Editing a nanobody against a Rhizoctonia solani DRBM domain-containing protein

The target is a DRBM domain-containing protein from Rhizoctonia solani, or possibly one domain of it: MTRFYTRIYTPSRTSGYRDQLNVWSDRVHIGHIQFTTQGFYHQTDQMQYQAIPFFPQIINYGDRYQAHGQSDLDAKRLSLSRISQDRLSVDTGSIIFDHLSNVPGSVVLQPRLIMYGAEESLVDPYVIGWGTSKRKAEENAAEKLLTSRRYCFY

The starting nanobody, numbered sequentially like the target, is: QVQLQESGGGLVQAGGSLRLSCAASGRTSRIIAMGWFRQAPGKEREFVAAIAWIGDGTNYADSVKGRFTISRDNAKNTVYLQMNSLKPEDTAVYYCAARSARRRDDDYDYWGQGTQVTVSS

The two are predicted to dock like this:
Amino acid sequence: MTRFYTRIYTPSRTSGYRDQLNVWSDRVHIGHIQFTTQGFYHQTDQMQYQAIPFFPQIINYGDRYQAHGQSDLDAKRLSLSRISQDRLSVDTGSIIFDHLSNVPGSVVLQPRLIMYGAEESLVDPYVIGWGTSKRKAEENAAEKLLTSRRYCFY
Amino acid sequence: QVQLQESGGGLVQAGGSLRLSCAASGRTSRIIAMGWFRQAPGKEREFVAAIAWIGDGTNYADSVKGRFTISRDNAKNTVYLQMNSLKPEDTAVYYCAARSARRRDDDYDYWGQGTQVTVSS
Repeated sequence: MTRFYTRIYTPSRTSGYRDQLNVWSDRVHIGHIQFTTQGFYHQTDQMQYQAIPFFPQIINYGDRYQAHGQSDLDAKRLSLSRISQDRLSVDTGSIIFDHLSNVPGSVVLQPRLIMYGAEESLVDPYVIGWGTSKRKAEENAAEKLLTSRRYCFY
Repeated sequence: QVQLQESGGGLVQAGGSLRLSCAASGRTSRIIAMGWFRQAPGKEREFVAAIAWIGDGTNYADSVKGRFTISRDNAKNTVYLQMNSLKPEDTAVYYCAARSARRRDDDYDYWGQGTQVTVSS
């Protein structure tokens, strides 16, 4: 049975982001996120470490359930009806819908139905961590992963 | 999996300039840094310069700071080394290297065959 993740995981505190990331990865039954680091002069003349996470591919299965309606409610109902017809193993009450179009009388919604793939993808520059030590760079990358609302789902 | 091909080496008089290029092919999506190393006859291979492939950041050996500039063109999977104010001590085989995203050590994983740079006095 394929499990789809629908909720955004957010940090419960403003410290220990690597530990919080590990808690999340345990919850969704994937391996702990590993990092690679290297020293560079970044934006300053002082050495800083870059940390890049090895993050699994994020697959939004919900693009198959886009729906058009005259209102949010109409588009949402249509999308949920199609999800129910396909008998997906998902908590429909927790599904977040993104607007692809939000014009009065013409709304297009896409549900978030997240899976994590096996192939690691290169992470975008937004979540690259920097710091004066390898540990601090990894914490900064983990913070960006957890706070971006784009990577950690449950 | 990643192949690296250097070009641009040659003979130049002291004080002159050269620009080296290194094109990466194969599974380049995992490259996180590229760099240049050099080896003079009878000496160990030494670091010259590196550039982050994702984000920004550079690093230079002290012996080349201010004279050499590393740059990249990600659309072409190519890294460049602009070498100015060349000295006879810069004479060496220059190797391009790439570091991939792996769950291992910090070593560069892939190496080119090298290009000769000779600086005459």

All structures and binding outcomes here are computed, not measured.

Does I32V/A50L damage the interface? The binder's I32, in CDR1, rests against target T36 and I52, while A50 in CDR2 only grazes target Q38 and F40. Yes, predicted binding suffers. The mutant has no reliable pose, perhaps because valine gives up hydrophobic contact or leucine crowds the interface.

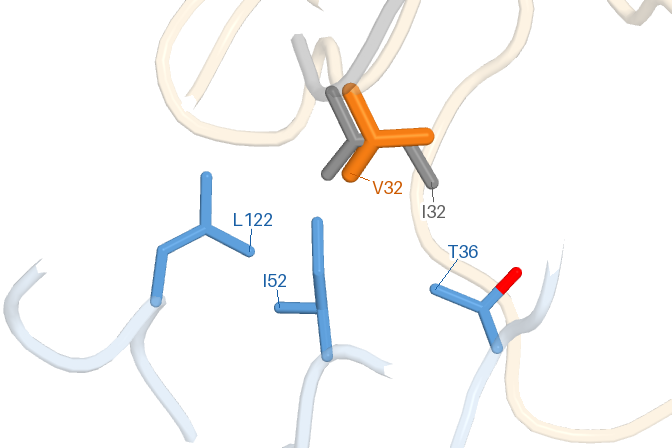
I32V near target T36, I52 and L122, with old side chains in gray, new ones in orange and target residues in blue. The close-ups each come from a single predicted structure, whose polar contacts are dashed; the description keeps to bonds found in a majority of the models.

Is D106L/Y108T harmful to binding? In CDR3, D106 forms a salt bridge with target K134, and Y108 hydrogen-bonds to target Q38. It is, and the predicted loss is large. No convincing complex emerges. Leucine cannot pair with a charge, and threonine is probably too short to reach Q38.

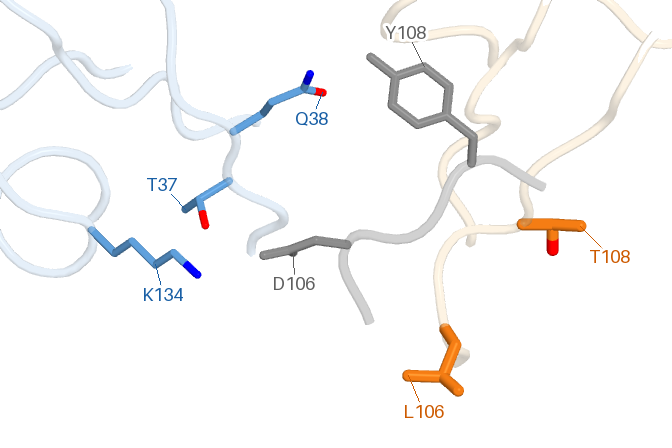
D106L/Y108T laid onto the parent's pose, near target T37, Q38 and K134.

Does G57N outperform the parent sequence? G57 in CDR2 brushes target F40 and Y41. No, it is predicted to underperform, and its placement is uncertain. This spot may need glycine's small size or backbone freedom.

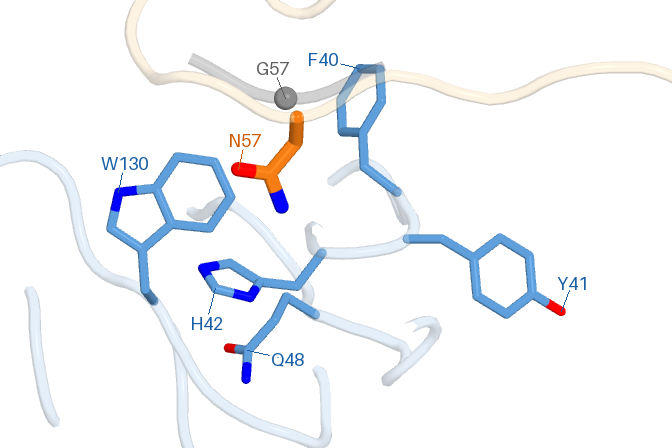
G57N near target F40, Y41 and H42.

Would T58M/Y108S hurt the interface? T58 in CDR2 makes a backbone-to-backbone hydrogen bond with target Y41, and Y108 bonds to target Q38. Yes, modelled binding suffers badly, leaving no trustworthy pose. Methionine still has the backbone atoms for its bond, so losing tyrosine's reach is the simpler explanation, though neither edit is isolated.

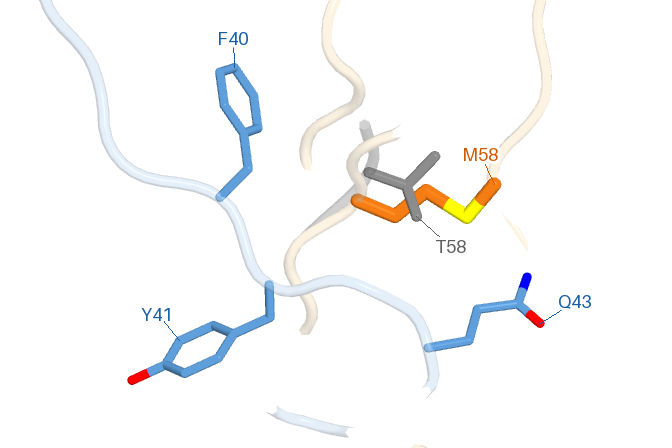
T58M near target F40, Y41 and Q43.

Is G57V damaging? It replaces the same glycine, lightly touching target F40 and Y41. It is, with a steep predicted drop and no settled pose. Both a polar and a hydrophobic replacement lose on their own, which suggests that this loop has little tolerance for a side chain here.

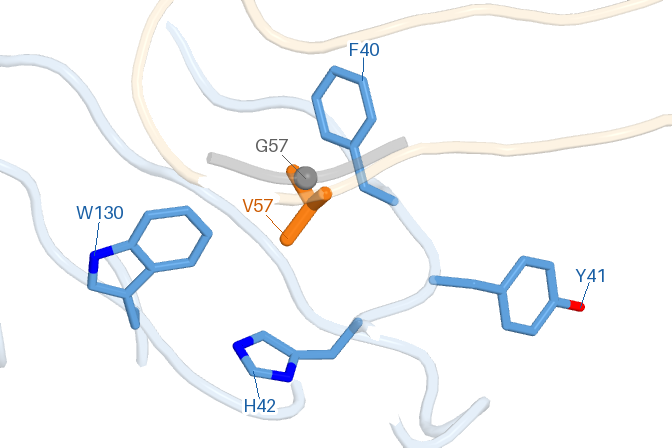
G57V near target F40, Y41, H42 and W130.

Does A52Y/I54L beat the parent sequence? In CDR2, A52 lies against target F40. I54 makes a backbone hydrogen bond to target Q50 and nestles among target I52, L122, P125 and I128. No, it falls far behind in the predictions. There is no dependable pose, and a tyrosine ring may be too bulky for alanine's place.

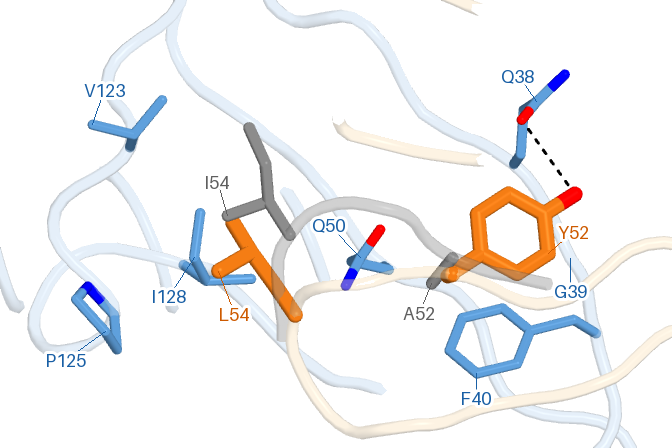
A52Y/I54L near target F40, Q50, P125 and I128.

Does I54L/R102K weaken the interface? I54 occupies that hydrophobic patch, while R102 in CDR3 only skims target T36 and F54. No, binding is predicted to improve, and this mutant becomes the parent sequence. L54 keeps the backbone bond to Q50 but packs only against I128, and K102 grazes F54. These contacts don't explain the gain. Leucine is evidently tolerable here, which points to A52Y as the previous mutant's problem.

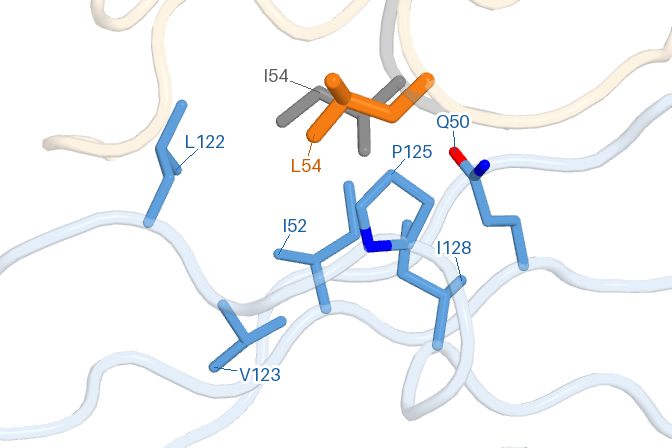
I54L near target Q50, I52, P125 and I128.

Is I32Y/L54I bad for binding? In the current parent, I32 touches target I52, and L54 contacts target Q50 and I128. It isn't: predicted binding improves, and both edits carry forward. Y32 spreads across target T36, I52 and V123, while the restored I54 keeps its contacts and regains target P125. Elsewhere, binder R30 gains a salt bridge to target E120, and binder R104 meets target Q34. The broad ring and branched isoleucine plausibly cover this largely hydrophobic surface better, though their contributions can't be separated.

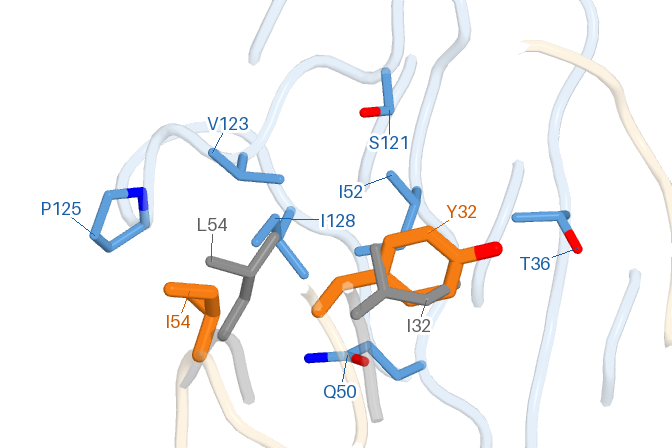
I32Y/L54I near target T36, I52, V123, P125 and I128.

Does S29R/A52K improve on the parent sequence? S29 in CDR1 makes glancing contact with target V123, and A52 sits against target F40. No, it is predicted to do much worse, with no credible pose. Both edits put long, charged side chains beside hydrophobic residues, and either could be responsible.

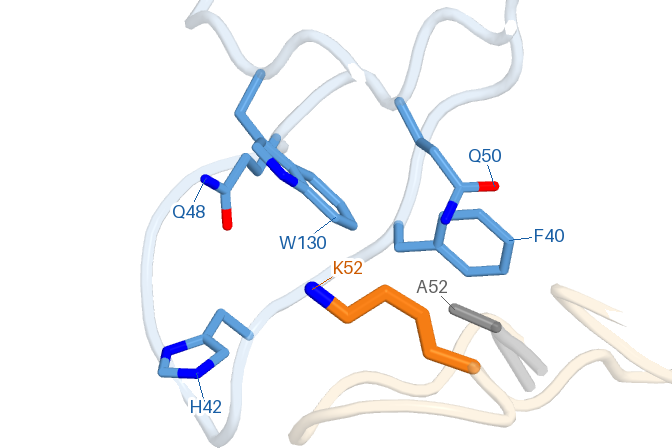
A52K near target F40, Q50 and W130.

Would R30E/Y32N damage the interface? R30 in CDR1 packs and forms a salt bridge with target E120, and hydrogen-bonds to the backbone of target S121. Y32 covers target T36, I52 and V123. Yes, predicted binding falls sharply, and the pose becomes unreliable. Glutamate probably repels E120, while asparagine offers little of the ring's packing surface.

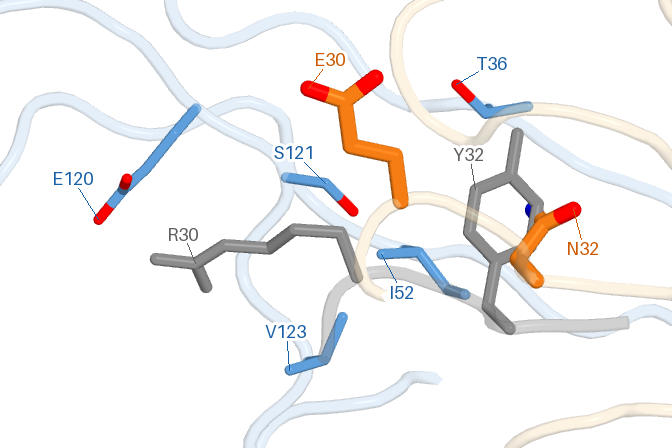
R30E/Y32N near target T36, I52, E120, S121 and V123.

Is G55D/Y108H harmful? G55 in CDR2 just reaches target W130, and Y108 bonds to target Q38. It is, by a wide predicted margin, and no clear pose emerges. Aspartate may crowd the tryptophan or strain the loop, and histidine may fall short of Q38.

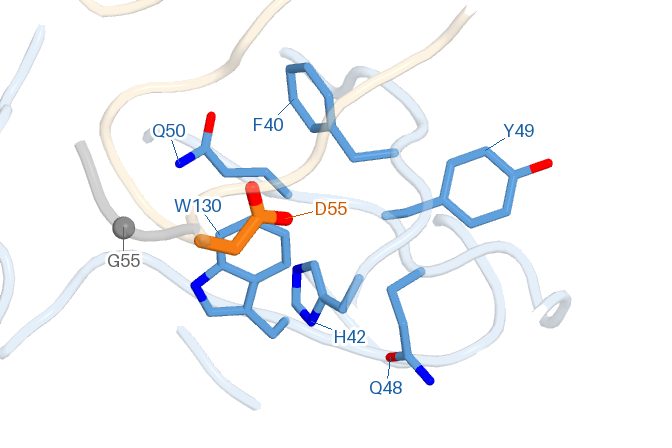
G55D laid onto the parent's pose, near target F40, Q50 and W130.

Does A52V/K102Y outperform the parent sequence? A52 rests on target F40, while K102 has no consistent target contact in this model. No, its predicted binding is far poorer, with an unresolved pose. Even valine may be an awkward fit beside F40, although the new tyrosine could also be at fault.

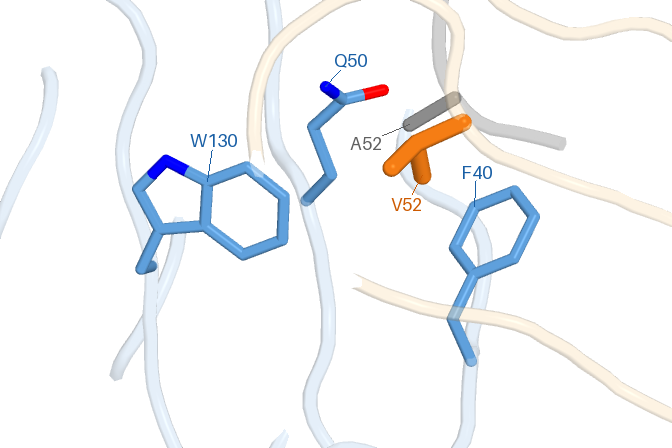
A52V near target F40, Q50 and W130.

Does A101S hurt the interface? A101 in CDR3 lightly touches target F54 and S121. No, it likely benefits binding, and the mutant becomes the parent sequence. S101 only grazes target T36 and F54, while binder R99 and R104 stop packing against target Q38 and Q34, respectively. The edit stands alone, so the predicted gain is its own, but the contacts don't show why.

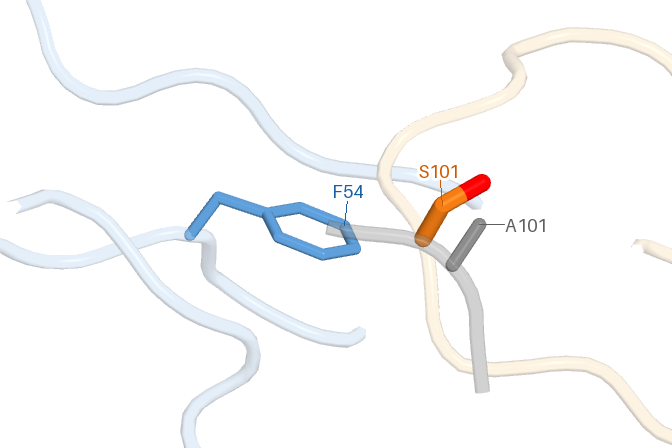
A101S beside target F54.

Is Y32L/S101I damaging? Y32 now lies against target I52, F54 and S121, and S101 brushes target T36 and F54. It is, and predicted binding suffers greatly. L32 retains only I52, while I101 packs against target F54, S121 and L122. Binder R99 and R104 gain packing on target Q38 and F54, respectively, but binder R30 loses its hold on E120 and S121. The added packing apparently cannot make up for the weakened CDR1 contacts.

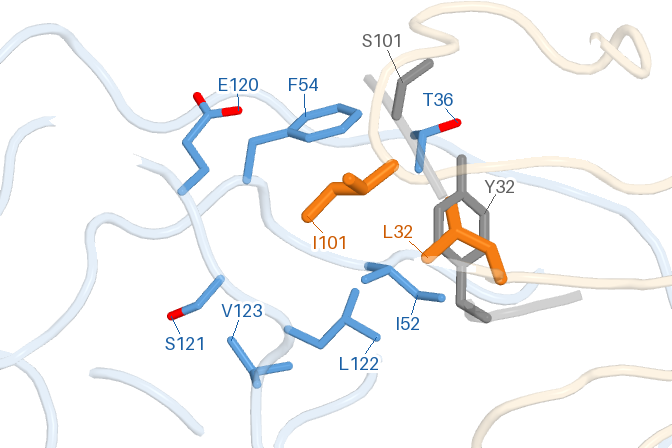
Y32L/S101I near target I52, F54, E120, S121 and L122.

Does S29N/A52Q beat the parent sequence? S29 skims target V123, and A52 contacts target F40. No, it is predicted to underperform. N29 still only grazes V123, while Q52 reaches target F40, Q50 and W130. Binder D56 gains a hydrogen bond to target H42, but binder N59 loses its packing on target Y41, and Y108 loses its bond to Q38. The larger residue may shift the binder enough to loosen those contacts.

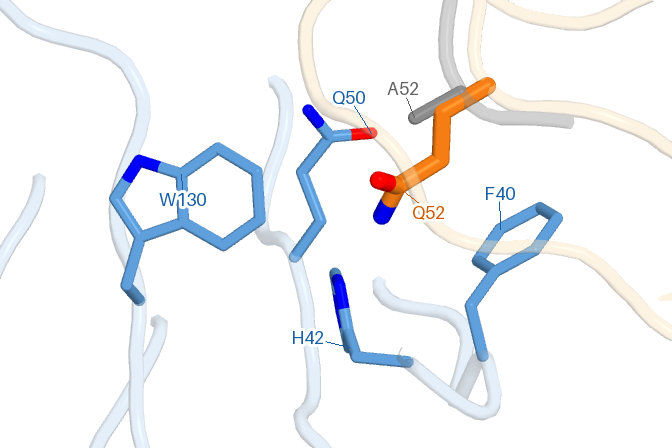
A52Q near target F40, H42, Q50 and W130.

The best design carries I32Y/A101S/R102K, with isoleucine back at position 54. It has a confidently modelled interface and is predicted to bind far better than the start: QVQLQESGGGLVQAGGSLRLSCAASGRTSRIYAMGWFRQAPGKEREFVAAIAWIGDGTNYADSVKGRFTISRDNAKNTVYLQMNSLKPEDTAVYYCAARSSKRRDDDYDYWGQGTQVTVSS

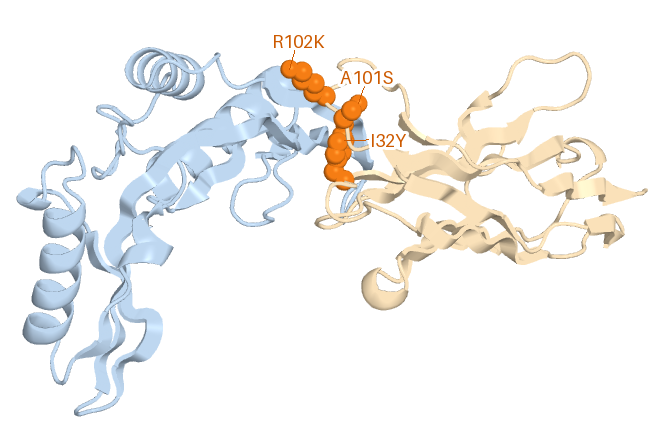
The final complex, with the target in pale blue, the binder in pale orange and the changed side chains as orange spheres.

The predictions favor a binder that covers this target's hydrophobic patches and anchors them with polar contacts. Position 32 suits a broad aromatic ring, against target I52, F54 and S121. Position 54 suits an aliphatic side chain, with isoleucine meeting target V123, P125 and I128 while its backbone bonds to target Q50. Positive charges face the target's acidic pair: R30 pairs with E120 and, in the final model, K102 pairs with E119 and packs on F54.

Binder R99 and Y108 supply long hydrogen-bonding side chains for target Q38. Binder T58 and N59 hold the target strand at G39 and Y41 through backbone hydrogen bonds and packing. The predictions also favor small residues in the binder: alanine at 52, glycine at 57, serine at 101 and possibly glycine at 55.

The clearest thing to avoid is replacing G57. Enlarging A52, shrinking position 32, replacing Y108 and reversing R30's charge also go with poorer predicted binding, though each is seen only alongside a second edit.